User: The target is the ribosomal silencing factor RsfS from Porphyromonas.

Target sequence: MTTSTTTHERTEALVHSIVEGLRAKKGHAITILDLHRLHDRPTDYMIIAESNSPTGISTLEESVREVVEEQAGERPIRVHKGSGEWIAMDYVDAMVHLFTPELRTFYHLEQMWEDADMTRLEDEA

Starting nanobody, numbered sequentially along the chain: QVQLVESGGGLVQAGGSLRLSCAASGFSVEDAIGAWYRQAPGKEREWVAAILGLLGTTKYADSVKGRFTISRDNAKNTVYLQMNSLKPEDTAVYYCYVRGRGEYWGQGTQVTVSA

Modelled complex:
């Protein structure tokens, strides 16, 4: 019988792998919203990051998908790329939102979930 | 020109249901945040529900959870608010709101719930 990983531990590994994928391709302004305290949460975490161009956004999506599969064994159940200035990835227990800076300002997802526990990561040099 | 046109408001007895529609033109709801706000007489406008673009993730104000459902139909470029188990305190003018590369408000539609 294999030792099972708790749901919490698996979700934490998923989030870690998402952040690793973002940093591998210079995603910046990475923000983690912990939704666990919300009554009717759509997911456990939202991770928001940005890149300066649609090409950069596409590169981040590919990196996250590859790193998360390699490190956590997870694949997104949905990916929506829209116009390429906002890409969303659904991992069930976490959701990733990738924006250009202009669109991030318009949508203000952090403000919509301001009742979540927010962690803003420093960009890597 | 961007336009948001609400419909579906009216008078209903407590416990009843209404479905509000917000038809958008000149703007795609698929890549936007759609939302409903309401304003009761003598009160500030308050947020009711939102549907985020792309994945269609929804969020609700505590006062309407379990009773209201926000949705959208991208083919019709329309955002909906299904309101069930209505209460007199739900009486308000309901406004459609869409945000993306701009912010747009509808004209408002009156919902009146009688005891």
């Amino acid at each position: 019988m294999t030792t099972s990983t708790t749901t919490h531990e698996r979700t934490e590994a998923l989030v870690h792998s998402i952040v690793e994928g973002l940093r591998a391709k210079k995603g910046h302004a990475i923000t983690i919203l912990d939704l666990h305290r919300l009554h009717d949460r759509p997911t456990d975490y939202m991770i928001i990051a940005e890149s300066n161009s649609p090409t950069g956004i596409s590169t981040l999506e590919e990196s996250v998908r590859e790193v998360v599969e390699e490190q956590a064994g997870e694949r997104p159940i949905r990916v929506h790329k829209g116009s390429g200035e906002w890409i969303a990835m659904d991992y069930v227990d976490a959701m990733v939102h990738l924006f250009t800076p202009e669109l991030r300002t318009f949508y203000h997802l952090e403000q919509m979930w301001e009742d979540a526990d927010m962690t803003r990561l420093e960009d890597e040099a | 020109q961007v336009q948001l046109v609400e419909s579906g408001g009216g008078l209903v007895q407590a416990g009843g249901s209404l479905r509000l529609s917000c038809a958008a033109s000149g703007f795609s709801v698929e890549d936007a945040i759609g939302a409903w706000y309401r304003q009761a007489p003598g009160k500030e406008r308050e947020w009711v529900a939102a549907i985020l673009g792309l994945l269609g993730t929804t969020k609700y104000a505590d006062s309407v959870k379990g009773r209201f459902t926000i949705s959208r139909d991208n083919a019709k470029n329309t955002v909906y608010l299904q309101m069930n188990s209505l209460k007199p305190e739900d009486t308000a003018v309901y406004y459609c709101y869409v945000r993306g590369r701009g912010e747009y408000w509808g004209q408002g539609t009156q919902v009146t719930v009688s005891a």

All structures and binding effects here are computed from modelled interfaces, not measured.

The first design is L55G/R101L, in the binder's CDR2 and CDR3. The starting nanobody has no reliable pose, so neither old residue has known contacts. Is the pair predicted to be deleterious to binding?

Model: Yes, deleterious. This design has no dependable placement either, so contacts cannot explain the decline. The starting sequence remains the current lead.

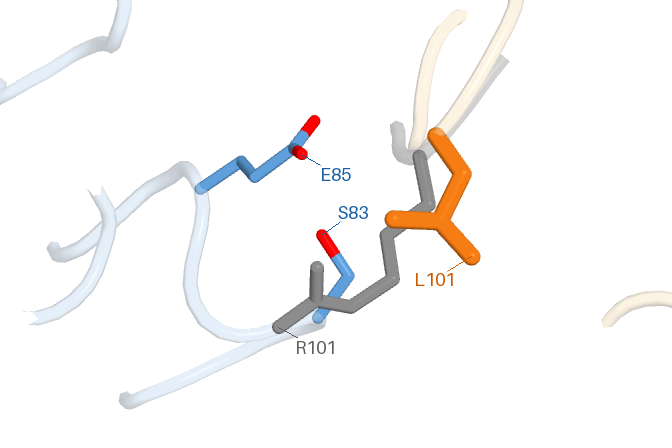
R101L near target S83 and E85, with the old binder laid onto the new pose, the old side chain gray, the new one orange and target residues blue. The close-ups each come from a single predicted structure, whose polar contacts are dashed; the discussion ignores those that don't recur across predictions.

User: G100V gives a side chain to a CDR3 glycine with no assignable contacts. Is it a predicted improvement or a regression?

Model: An improvement, and G100V becomes the current lead. The binder now has a credible pose, with V100 grazing target Y107. So light a contact suggests the benefit may come from valine restricting the loop's shape.

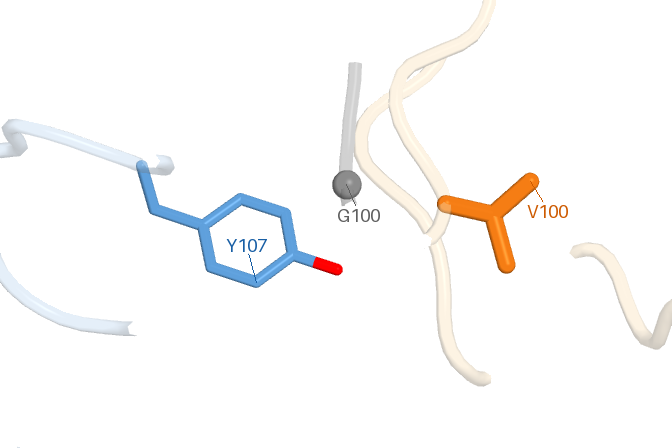
G100V beside target Y107.

User: Take D31H/V100L. In CDR1, D31 brushes target G82, W86 and Y107, while V100 just reaches Y107. Tell me whether modelled binding is better or worse than in the current lead.

Model: Far worse, with no trustworthy pose left. Removing CDR1's aspartate or lengthening the CDR3 side chain could be responsible, but the two effects cannot be separated.

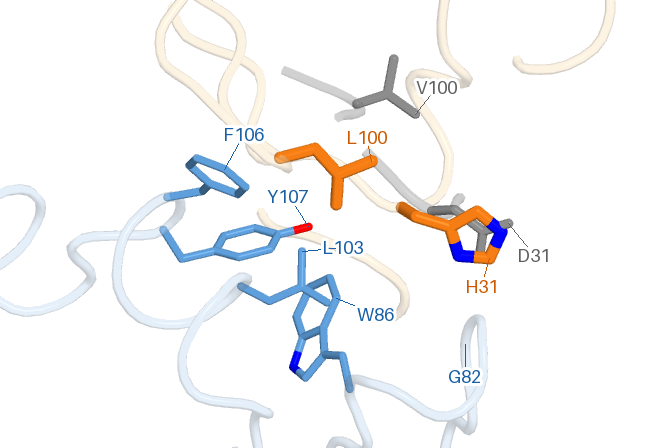
D31H/V100L with target G82, W86, L103, F106 and Y107.

User: In CDR2, L54 rests on target H80, W86, I87 and A88. Binder R101 forms a salt bridge with target E85 and lies against L103. Is L54I/R101V expected to bind worse?

Model: Yes, much worse, and the placement becomes uncertain. Both new residues branch close to the backbone, which may be awkward in these loops, and valine cannot form the salt bridge. Neither mutation can be blamed alone.

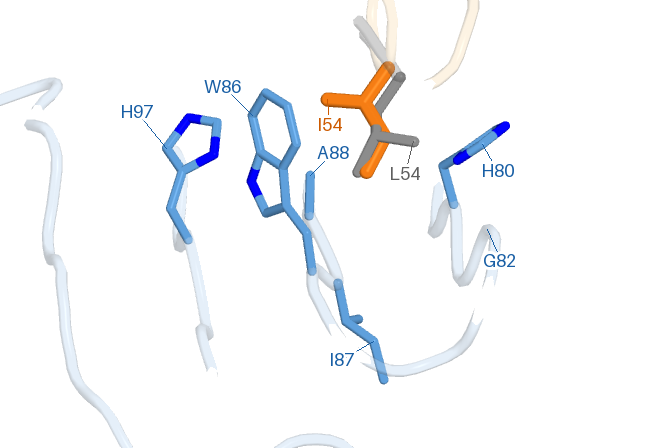
L54I among target H80, G82, W86, I87, A88 and H97.

User: CDR3's R99 packs against target F106 and Y107 and hydrogen-bonds to their backbone. Judge R99I: does predicted binding drop?

Model: Yes, sharply, and no convincing pose emerges. Isoleucine is shorter and its side chain donates no hydrogen bonds, so it probably cannot replace arginine's hold on this target helix.

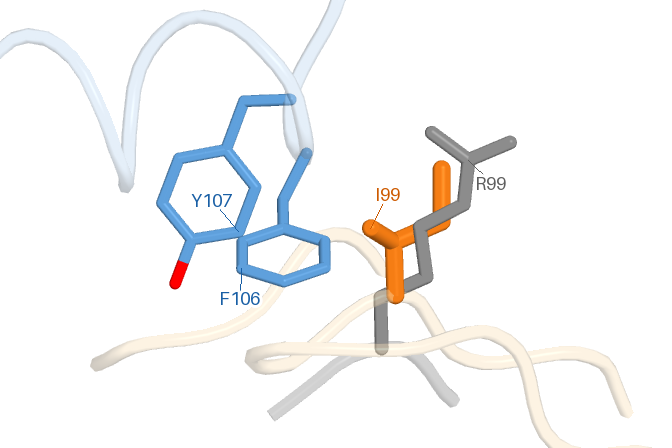
R99I beside target F106 and Y107.

User: L52, in CDR2, nestles against target L109, M112 and W113. Is L52K deleterious in the model?

Model: Yes, severely, and the binder has no settled position. Those target residues form a hydrophobic patch, where lysine would probably bury a charge without a partner.

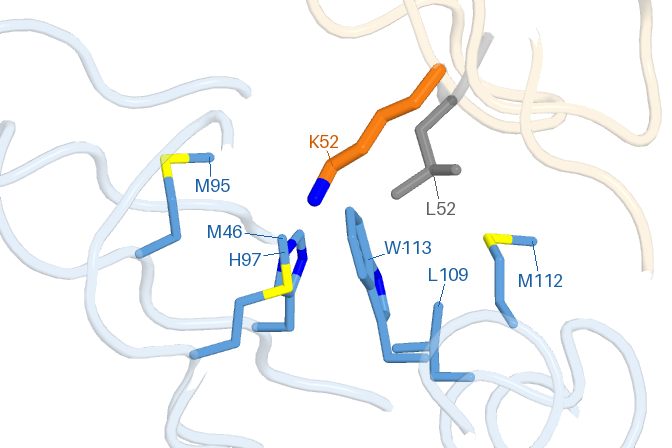
L52K with target M46, M95, H97, L109, M112 and W113.

User: G102, in CDR3, makes only glancing contact with target F106. For computed binding, is G102S an improvement or a regression?

Model: A regression. Serine grazes F106 just as glycine does, so the contacts do not explain it. The loop may prefer a backbone shape that glycine adopts more easily.

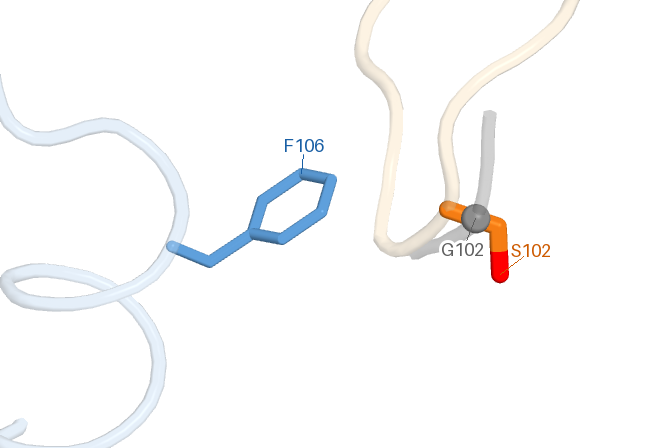
G102S beside target F106.

User: R99W replaces the arginine that packs and hydrogen-bonds at target F106 and Y107. Does that leave predicted binding better or worse?

Model: Far worse, without a reliable pose. Aromatic neighbours might seem to suit tryptophan, but its rigid bulk probably cannot reach the target backbone as a flexible arginine does.

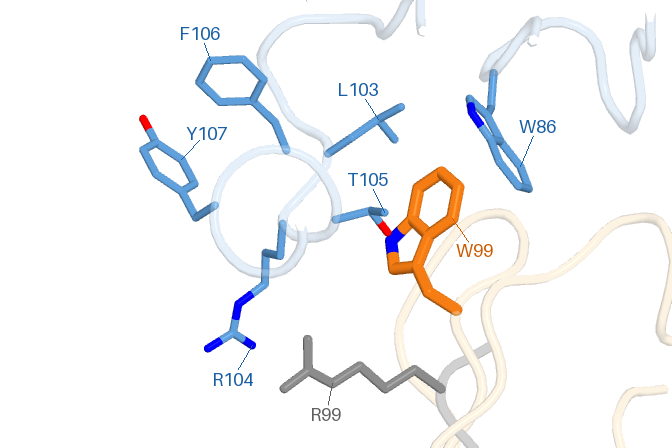
R99W with target W86, L103, R104, T105, F106 and Y107.

User: CDR2's K59 lies along target M112 and W113, hydrogen-bonds to the M112 backbone and forms a salt bridge with D115. Is K59L modelled as worse at binding?

Model: Yes, by a wide margin, and the pose is no longer credible. Leucine could imitate lysine's greasy stem, but the charged tip that makes both polar contacts appears to matter.

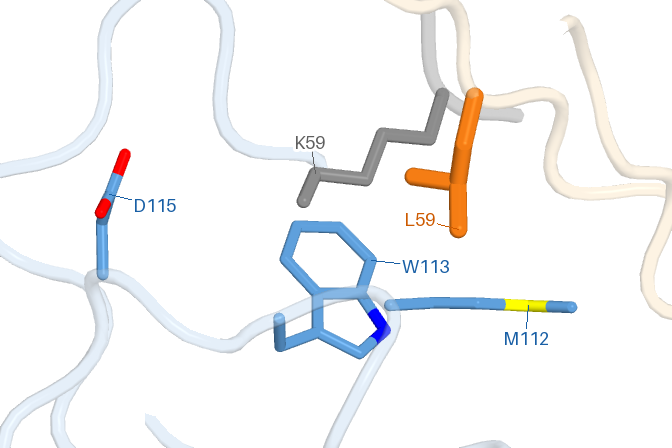
K59L beside target M112, W113 and D115.

User: R101G strips away the side chain that pairs with target E85 and leans on L103. Does expected binding drop?

Model: Yes, steeply, leaving no dependable placement. Glycine gives up side-chain contacts and also loosens CDR3, so the loss need not come from the salt bridge. The current lead still carries only G100V.

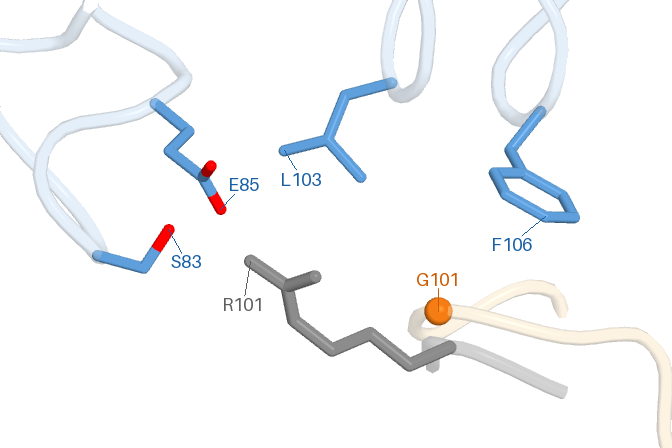
R101G with target S83, E85, L103 and F106.

User: Consider L54I/R99F. L54 sits on target H80, W86, I87 and A88, and R99 holds F106 and Y107 by packing and hydrogen bonds. Is the combination predicted to be deleterious?

Model: Yes, though a pose survives. I54 touches the same residues as leucine. F99 packs against target F106, Y107 and H108 but makes no hydrogen bonds. Their loss is a plausible cause, although neither mutation is isolated.

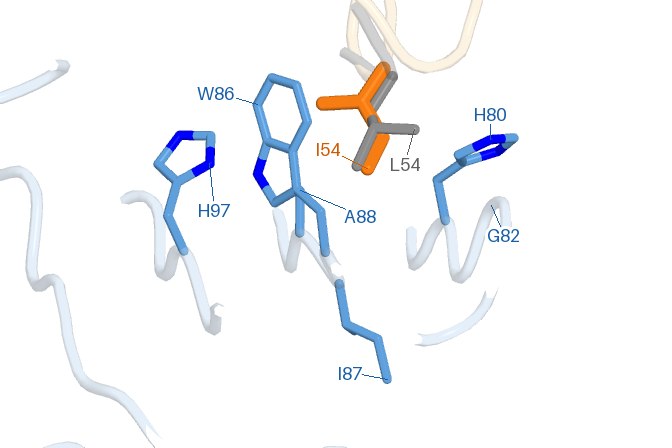
L54I against target H80, G82, W86, I87, A88 and H97.

User: D31E lengthens the CDR1 aspartate that skims target G82, W86 and Y107. Is that a computed improvement or a regression?

Model: An improvement, so D31E joins G100V in the current lead. E31 hydrogen-bonds to the backbone of target S83, and its own backbone bonds to Y107. The extra carbon probably brings the same charge within reach of a partner.

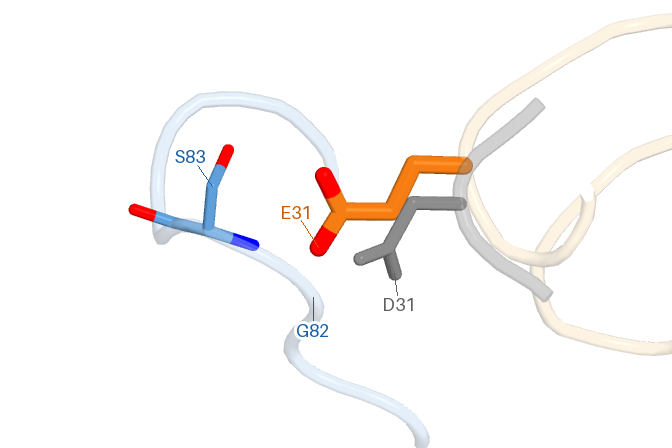
D31E near target G82 and S83.

User: L55 lies against target R78, A88, D90 and M95, with its backbone hydrogen-bonded to R78. Tell me whether L55F makes modelled binding better or worse.

Model: Worse. The ring adds contacts with target V79, H80 and M89, but the M95 contact and the hydrogen bond disappear. It probably sits differently on these strands, covering more surface with a poorer fit.

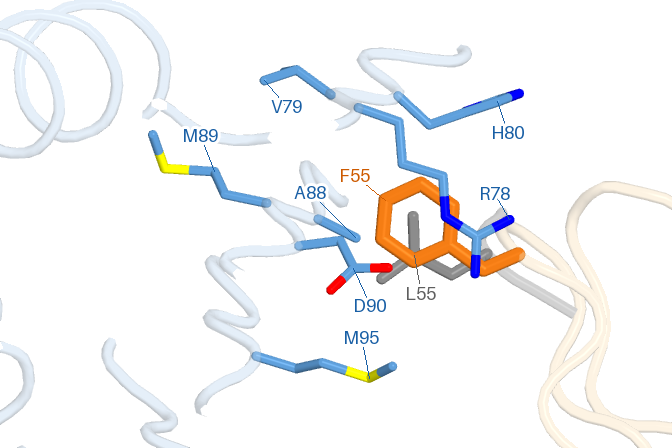
L55F with target R78, V79, H80, A88, M89, D90 and M95.

User: In the current lead, R99 packs against target Y107 and hydrogen-bonds to its backbone and to Q111. R101 pairs with target E85 and touches L103 and F106. Is R99K/R101P predicted to bind worse?

Model: No, it is better, and both mutations enter the current lead. K99 packs against target F106 and hydrogen-bonds to its backbone, while P101 also rests on F106. The E85 salt bridge is therefore dispensable here. Lysine keeps a long, positively charged donor, and proline may stiffen the loop, but the credit cannot be divided.

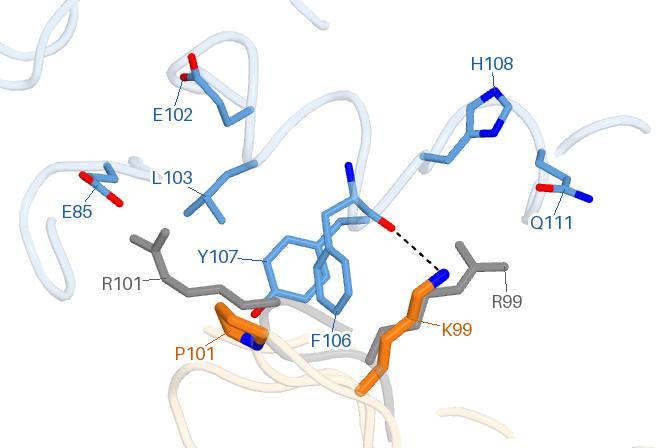
R99K/R101P with target E85, L103, F106, Y107, H108 and Q111.

User: L54S puts a small polar residue where leucine covers target H80, W86, I87 and A88. Judge this one: does computed binding drop?

Model: No, it climbs, and L54S is added to the current lead. S54 touches target H80 and takes over from L55 the backbone hydrogen bond to target R78. Binder I33 and L52 now pack against target W86, suggesting that the smaller residue lets its neighbours settle in. There are apparent costs: binder E30 loses a hydrogen bond to target H80, L55 leaves target M95, and binder R72 approaches the like-charged target R78.

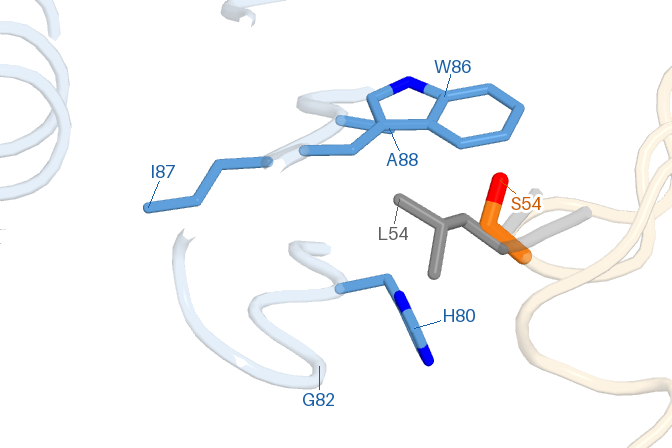
L54S with target H80, G82, W86, I87 and A88.

User: Now take E31P/L55F. E31's backbone hydrogen-bonds to target Y107, and L55 rests on target R78, A88 and D90. Is the pair expected to be deleterious?

Model: Yes, strongly. P31 only brushes target W86 and Y107, while F55 again spreads onto V79, H80 and M89. Binder I33 and A50 gain contact with target M112, and binder E103 with target F106, and the R72 charge clash eases. However, binder E30 leaves target H80, and the backbone hydrogen bonds from E31 and S54 both vanish, which may outweigh those gains. L55F is unfavorable alone in an earlier lead, but proline's share is unknown.

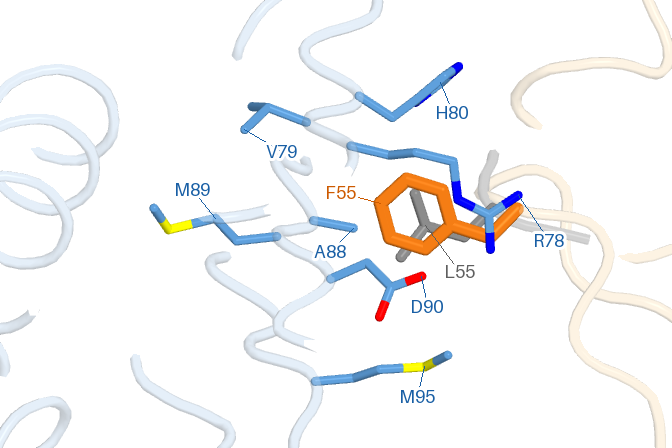
L55F beside target R78, V79, H80, A88, M89, D90 and M95.

User: Which design comes out best overall?

Model: The one carrying D31E/L54S/R99K/G100V/R101P. It has a confidently modelled interface and is predicted to bind far better than the start.

Its sequence is: QVQLVESGGGLVQAGGSLRLSCAASGFSVEEAIGAWYRQAPGKEREWVAAILGSLGTTKYADSVKGRFTISRDNAKNTVYLQMNSLKPEDTAVYYCYVKVPGEYWGQGTQVTVSA

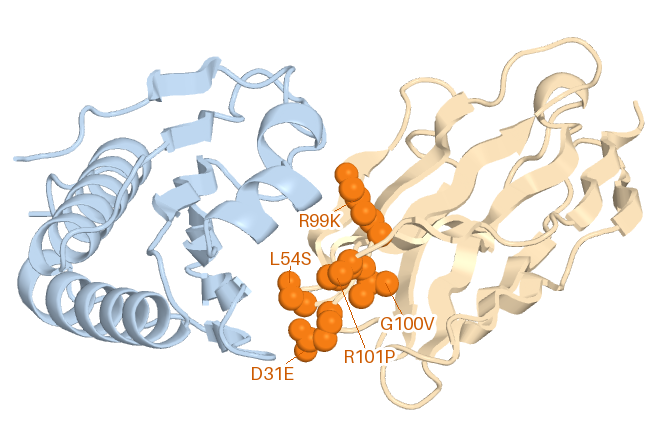
The whole final complex, with the target pale blue, the binder pale orange and side chains that differ from the start as orange spheres.

User: What does this target want from a binder?

Model: The predictions favor hydrophobic packing held in place by polar contacts, many involving backbone atoms. Binder L52 covers target W86, L109, M112 and W113, helped by I33 on W86 and Y107 and by T57 on P42 and W113. Beside that patch, lysine suits binder position 59, reaching the target's M112 backbone and D115. Framework K65 adds a salt bridge to target D40, though no mutation tests it.

At the target's F106 and Y107 helix, the models prefer a long, positive hydrogen-bond donor at binder 99, followed by valine, proline and glycine, with the lysine and proline supported only as a pair. Glutamate is favored over aspartate at binder 31. On the target strands around R78, H80 and A88, they prefer a small serine at 54 beside leucine at 55, with a backbone hydrogen bond to R78.

The predictions argue against lysine at 52, leucine at 59, branched or aromatic hydrophobes at 99, glycine at 101, serine at 102 and phenylalanine at 55. Touching more of the target is not enough when it comes at the cost of hydrogen bonds.